Q: What surface does the binder cover on its target, a plasmid stabilization protein from Pseudomonadota?

Target sequence: MSYRLRPQAEADIEAIALYIAEDNPSAAKRWYDDIHHRCQRIEEMPGIGIARPEVRPELRSFAVGNYLILHRQIDEGTEIVRVVHDARQWEDLL

Starting binder sequence: SNKDLDKQFRERAKLMAKVRKLMKEGASNEEVLEAFKAYSKKTDKIIKLIEKELKENGGDMSDREIRKLVVYIELLEQGQRKLKKKVEEYINQ

A: It covers a mostly helical face. The target's Ala17, Leu18, Ala21, Pro25, Ala28 and Tyr32 offer nonpolar surface, bordered by the charged Glu14, Glu22, Asp23, Lys29 and Asp33. The binder meets it with helices 1 and 3. All structures and binding effects here are computed estimates that only experiments could confirm.

Q: The starting design is the current lead. How does L5Q/K68W fare in the first round?

A: The binder's Leu5 grazes the target's Lys29, and its Lys68 rests against the target's Tyr32. Predicted affinity is much lower, and no reliable binding arrangement emerges. Tryptophan may be too bulky beside Tyr32, but either edit could be responsible.

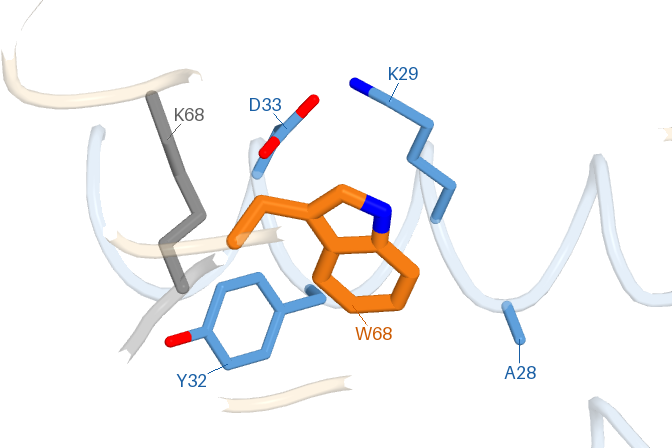
K68W is shown near the target's Ala28, Lys29, Tyr32 and Asp33, with the old side chain gray, the new one orange and target residues blue. Throughout, dashed lines are the polar contacts of just the one model drawn; the discussion ignores those that don't recur across predictions.

Q: What about K68I/L75D?

A: Besides changing Lys68, this replaces the binder's Leu75, which nestles among the target's Ala17, Leu18, Ala21, Ala28 and Lys29. The pair is predicted to be very harmful, leaving the binder's placement uncertain. Burying a charged aspartate in a largely nonpolar patch is a likely cost, though Ile68 may contribute.

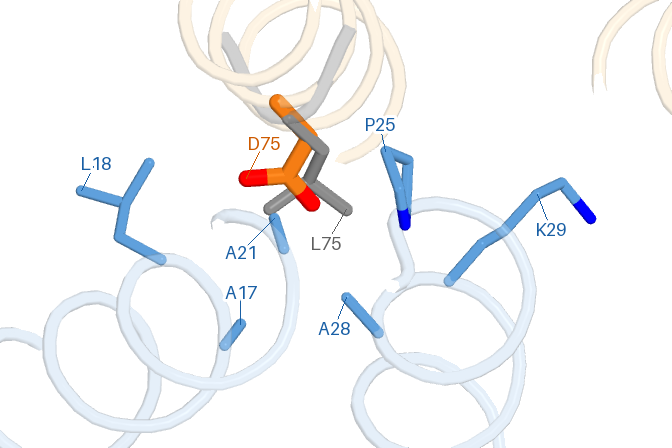
L75D, overlaid on the earlier pose, appears with the target's Ala17, Leu18, Ala21 and Ala28.

Q: What does E31A do?

A: Glu31 lies on the binder's helix 2 and has no lasting contact with the target. The edit is predicted to be harmless but brings no gain, so it is not kept. Alanine is equally out of contact, which probably explains the indifference.

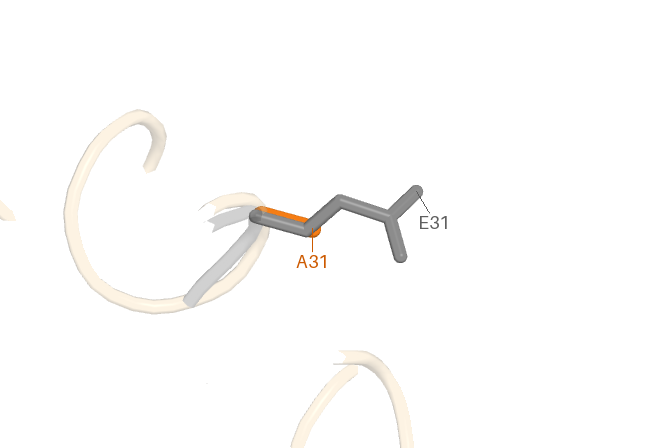
E31A is shown with no target residue close enough to draw.

Q: And R20E, on helix 1?

A: The binder's Arg20 forms a salt bridge with the target's Asp23 and a hydrogen bond to its backbone. Predicted affinity is far lower, with no dependable model of the complex. Reversing the charge presumably turns attraction into repulsion beside the acidic Glu22 and Asp23.

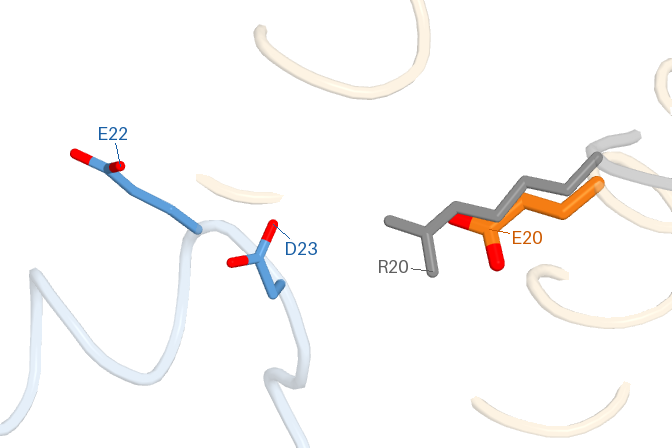
R20E is shown beside the target's Glu22 and Asp23.

Q: What happens with F9K/R10E?

A: The binder's Phe9 lies against the target's Pro25, Ser26 and Lys29, while Arg10 just brushes Ser26. Together the edits are predicted to be severely harmful, and the binder finds no convincing position. Trading an aromatic ring for a positive charge near Lys29 could explain this, though the two edits cannot be separated here.

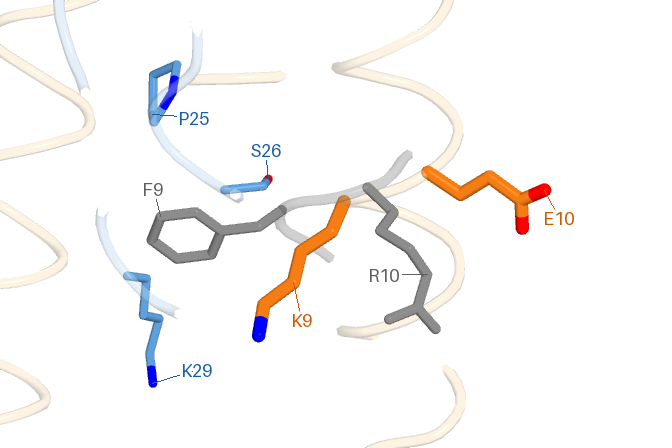
F9K/R10E appears with the target's Pro25, Ser26 and Lys29.

Q: How does L5D/R64I compare with the current lead?

A: The binder's Leu5 has only its light touch on Lys29, whereas Arg64 hydrogen-bonds to the target's Ser2 and the backbone of Tyr3, and also leans on Tyr3. Predicted affinity is sharply lower, and the docking is unresolved. Isoleucine's side chain cannot make those hydrogen bonds, and Asp5 adds a charge that may also matter.

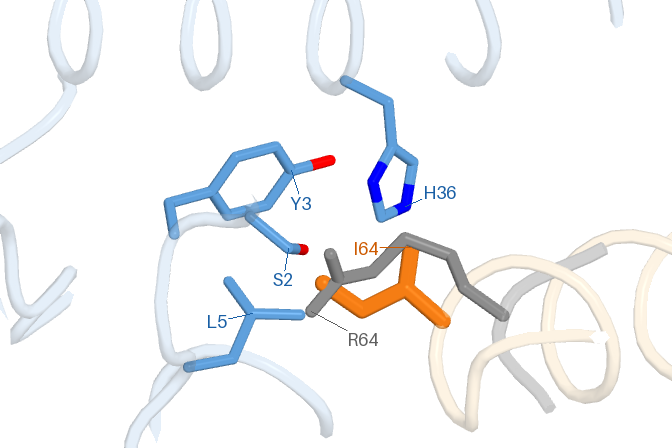
R64I is shown near the target's Ser2, Tyr3, Leu5 and His36.

Q: What does the round with Y72W show?

A: The binder's Tyr72 presses against the target's Lys29 and Asp33 and hydrogen-bonds to Asp33. The swap is predicted to be very harmful, yielding no trustworthy complex. Tryptophan is still aromatic, but it is larger and has no hydroxyl, so the site may depend on tyrosine's particular shape and bonding.

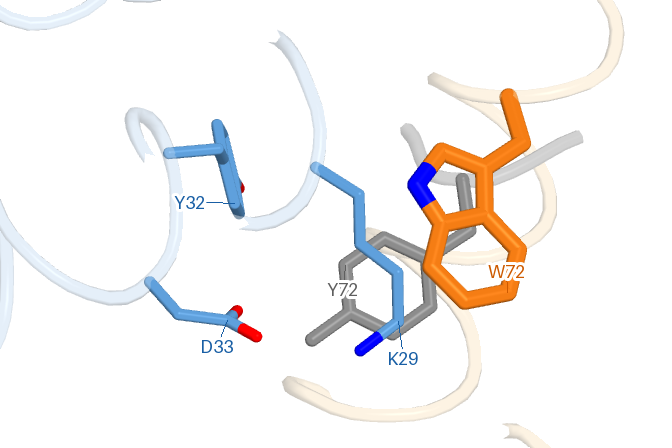
Y72W appears with the target's Lys29, Tyr32 and Asp33.

Q: What about F9L?

A: This changes only the binder's Phe9, the ring lying on Pro25, Ser26 and Lys29. Predicted affinity is much lower, and no clear binding mode remains. Being hydrophobic is apparently not enough, and the broad, flat ring probably covers this surface in a way leucine cannot.

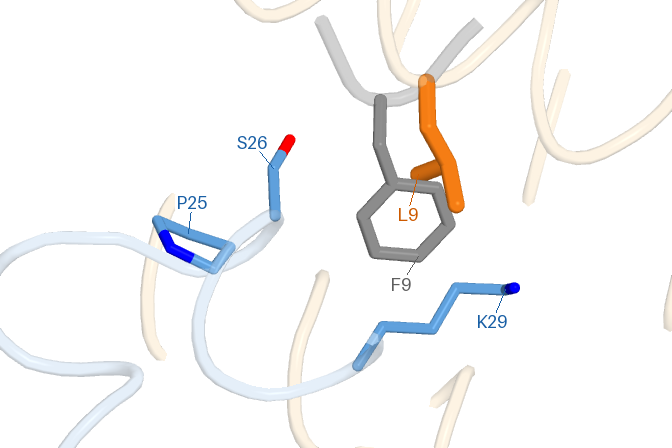
F9L is shown against the target's Pro25, Ser26 and Lys29.

Q: And L5Y/Y72L?

A: Both binder residues meet the target's Lys29, Leu5 marginally and Tyr72 closely, with Tyr72 also bonding to Asp33. The combination is predicted to be strongly harmful, and its placement cannot be trusted. Like tryptophan, leucine lacks the hydroxyl that could bond to Asp33, although the larger residue at position 5 may share the blame.

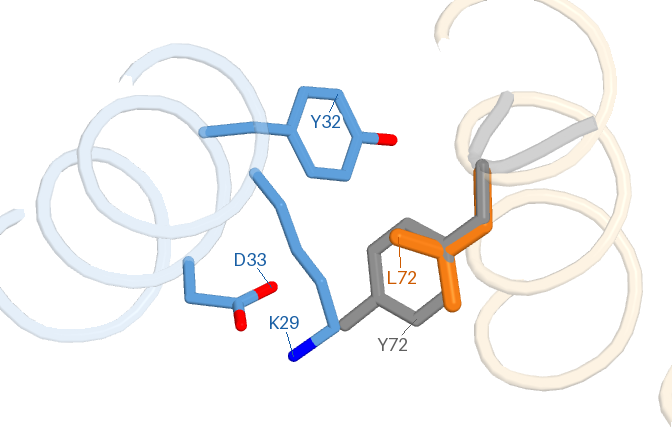
Y72L, overlaid on the earlier pose, appears with the target's Lys29, Tyr32 and Asp33.

Q: What comes of K68R/Q78A?

A: The binder's Lys68 rests on Tyr32. Its Gln78 contacts the target's Leu18, Ala21 and Glu22 and hydrogen-bonds to the Leu18 backbone. Predicted affinity is higher, and this variant becomes the current lead. Arg68 still rests on Tyr32, while Ala78 only skims glutamine's former partners. The contacts do not explain the gain. Alanine might stabilize the helix or ease crowding, but this round cannot credit either edit alone.

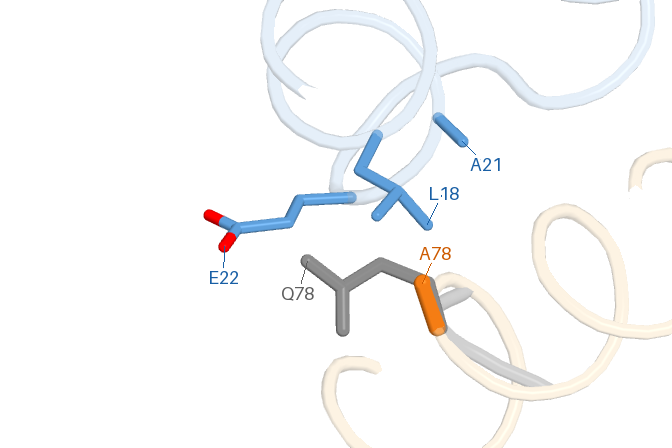
Q78A is shown beside the target's Leu18, Ala21 and Glu22.

Q: How does R67F fare on that background?

A: The binder's Arg67 forms a salt bridge with the target's Glu14. The edit is predicted to be highly harmful, with no credible docking. Phenylalanine cannot pair with the acid, and losing the positive charge may also leave the binder's Glu74 more exposed to repulsion from Glu14.

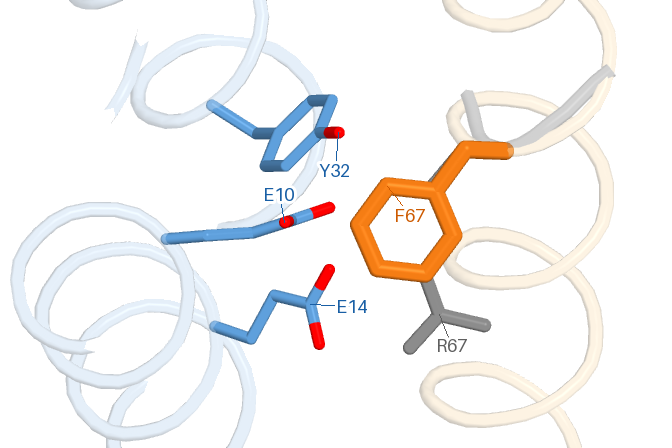
R67F, overlaid on the earlier pose, appears with the target's Glu10, Glu14 and Tyr32.

Q: What does R12L do?

A: Arg12, on the binder's helix 1, hardly reaches the target's Pro25. The edit is predicted to be helpful and joins K68R/Q78A in the current lead. Leu12 settles against Pro25, whose nonpolar ring plausibly suits leucine better than a charged side chain. The gain comes even though Arg20 loses its bond to the Asp23 backbone and Leu75 its contact with Lys29.

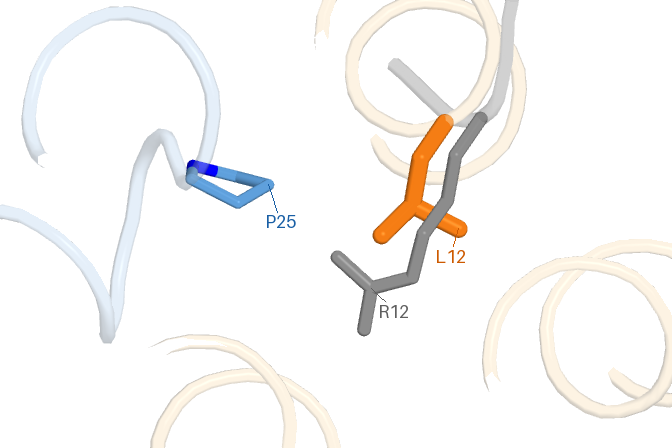
R12L is shown next to the target's Pro25.

Q: And R10F?

A: The binder's Arg10 makes only glancing contact with the target's Ser26. Predicted affinity is essentially unchanged, and the current lead stands. Phe10 touches Ser26 just as lightly, so the ring seems to find little to cover.

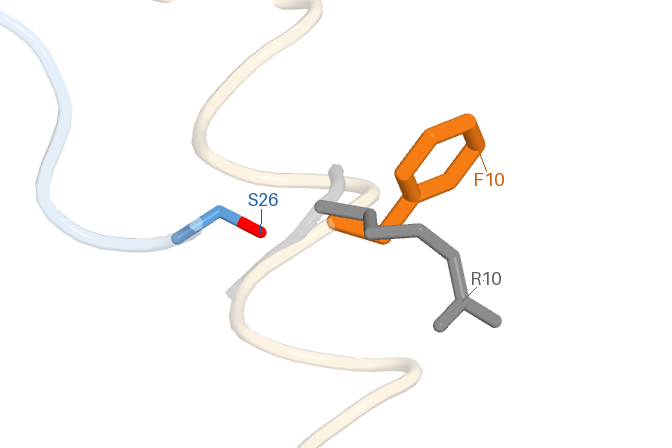
R10F is shown near the target's Ser26.

Q: What about R68K, which restores the starting residue?

A: The binder's Arg68 lies against the target's Tyr32. The reversal is predicted to be harmless, and the current lead keeps arginine. Lysine makes the same contact, though the binder's Asn2 loses a hydrogen bond to Asp33. Either long, basic side chain seems to serve, which suggests that Q78A supplied the earlier gain.

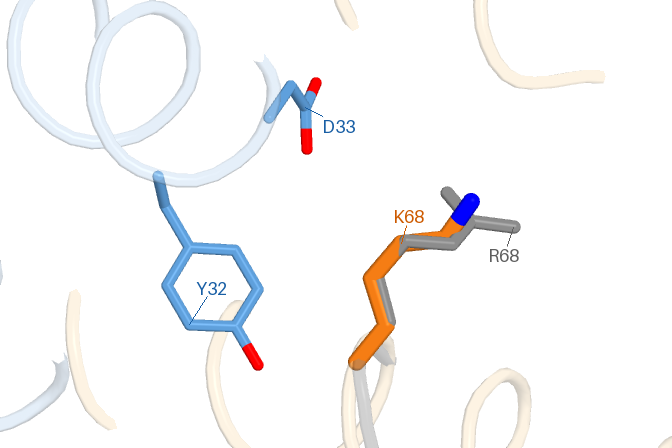
R68K appears with the target's Tyr32 and Asp33.

Q: How does R64E/G79H turn out?

A: The binder's Arg64 holds the target's Ser2 and Tyr3, and Gly79 sits at the fringe of Ala21 and Glu22. Predicted affinity is lower. Glu64 merely grazes the target's Met1, while His79 contacts Ala21, Glu22, Asp23 and Pro25. Elsewhere, Arg20 trades its salt bridge with Asp23 for a backbone bond, Arg68 reaches His36 and Tyr72 meets Tyr32. The lost arginine interactions may outweigh the added packing, or histidine may itself be a poor fit.

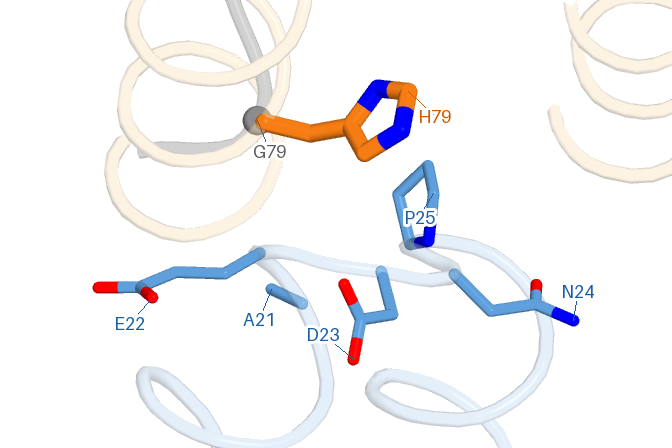
G79H is shown with the target's Ala21, Glu22, Asp23, Asn24 and Pro25.

Q: And R64K/L75Q?

A: This replaces the same arginine along with the binder's Leu75, now seated on Ala17, Leu18, Ala21 and Ala28. The pair is predicted to be harmful. Lys64 keeps only the bond to the Tyr3 backbone. Gln75 retains leucine's neighbors and bonds to the Lys29 backbone, while the binder's Leu5, Arg68 and Tyr72 gain packing on Lys29, His36 and Tyr32, respectively. Both the weaker hold at position 64 and a polar amide in a nonpolar patch are plausible costs.

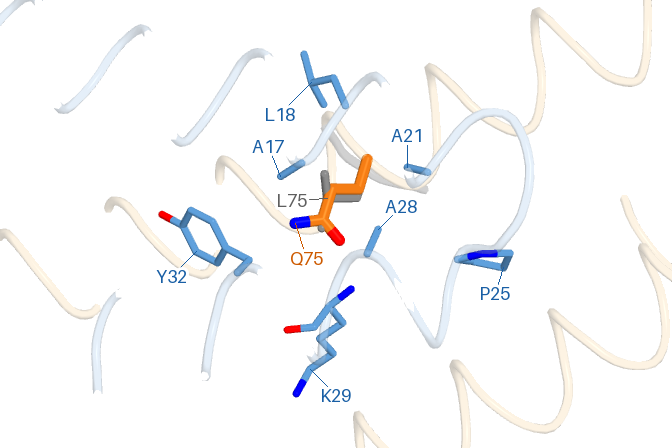
L75Q appears with the target's Ala17, Leu18, Ala21, Ala28 and Lys29.

Q: What does F9A/R68K give?

A: The binder's Phe9 covers Pro25, Ser26 and Lys29, and Arg68 rests on Tyr32. Predicted affinity is far lower. Ala9 offers only a backbone hydrogen bond to Ser26. The binder's Asn2 loses its bonds to Lys29 and Asp33, and Asp6 its salt bridge with Lys29, although Lys68 touches His36 as well as Tyr32 and Arg20 gains contact with Asp23. Since R68K alone changes little, the missing ring is the likely cause.

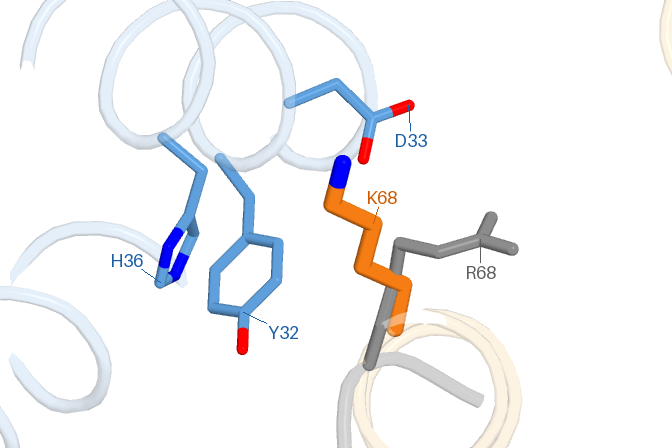
R68K is shown near the target's Tyr32, Asp33 and His36.

Q: What about L75I?

A: The binder's Leu75 occupies the patch formed by Ala17, Leu18, Ala21 and Ala28. The edit is predicted to be harmless, without displacing the current lead. Ile75 keeps the alanine contacts and exchanges Leu18 for Pro25, suggesting that the patch accepts either shape in a nonpolar side chain of this size.

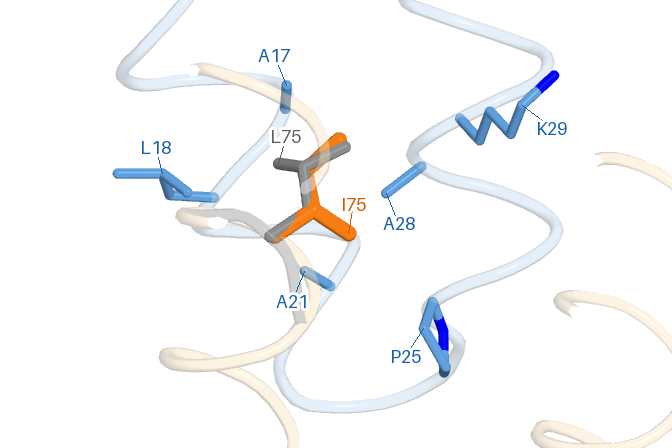
L75I appears with the target's Ala17, Leu18, Ala21, Pro25 and Ala28.

Q: And R10T?

A: Here again the binder's Arg10 only brushes the target's Ser26. Predicted affinity stays about level, so the edit is not adopted. Thr10 gains a hydrogen bond to Ser26, but a bond at the edge of an interface may be worth little more than the bonds to water it replaces.

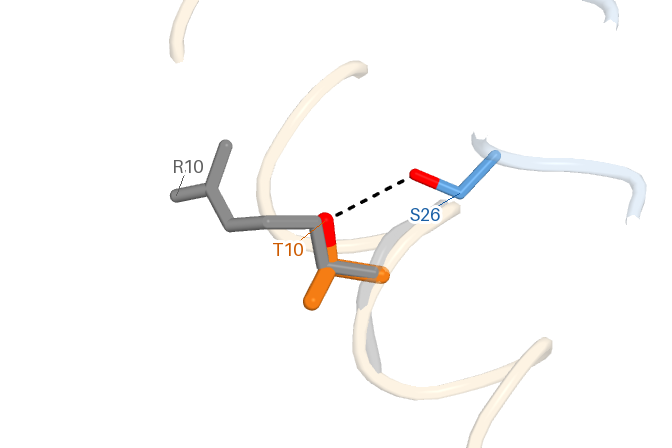
R10T is shown beside the target's Ser26.

Q: Which design is best overall?

A: It is the one carrying R12L/K68R/Q78A. Its predicted affinity is much higher than that of the starting design, and its interface is modelled with confidence.

Final binder sequence: SNKDLDKQFRELAKLMAKVRKLMKEGASNEEVLEAFKAYSKKTDKIIKLIEKELKENGGDMSDREIRRLVVYIELLEAGQRKLKKKVEEYINQ

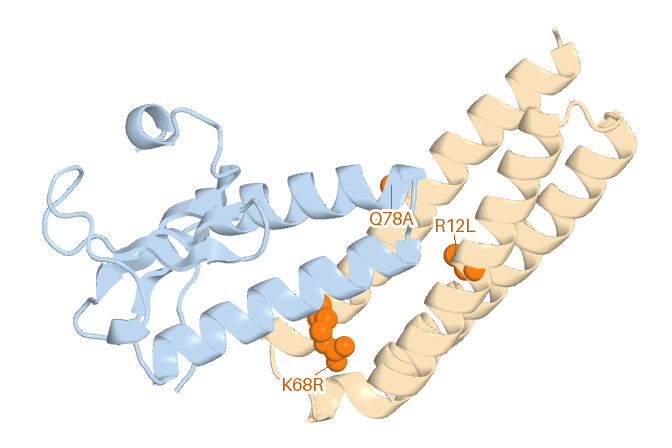
The whole final complex shows the target in pale blue and the binder in pale orange, with side chains that differ from the start as orange spheres.

Q: What does this target want from a binder?

A: The predictions favor nonpolar packing framed by matched polar partners. On the binder's helix 1, they favor phenylalanine at 9 and leucine at 12 against the target's Pro25, with arginine at 20 facing Asp23. On helix 3, they favor arginine at 67 for Glu14, tyrosine at 72 for Lys29 and Asp33, and leucine or isoleucine at 75 for the alanine-rich patch. Arginine or lysine suits 68, and alanine appears preferable to glutamine at 78. Arginine at 64 looks valuable for Ser2 and Tyr3, though it is only ever changed alongside another residue. Positions 10 and 31 tolerate the single edits tried.

The predictions argue against shrinking Phe9, putting an acid at 20, removing the charge at 67 or replacing Tyr72 even with another aromatic such as tryptophan. Paired edits also caution against polar or charged residues at 75. Extra contacts alone do not guarantee higher predicted affinity.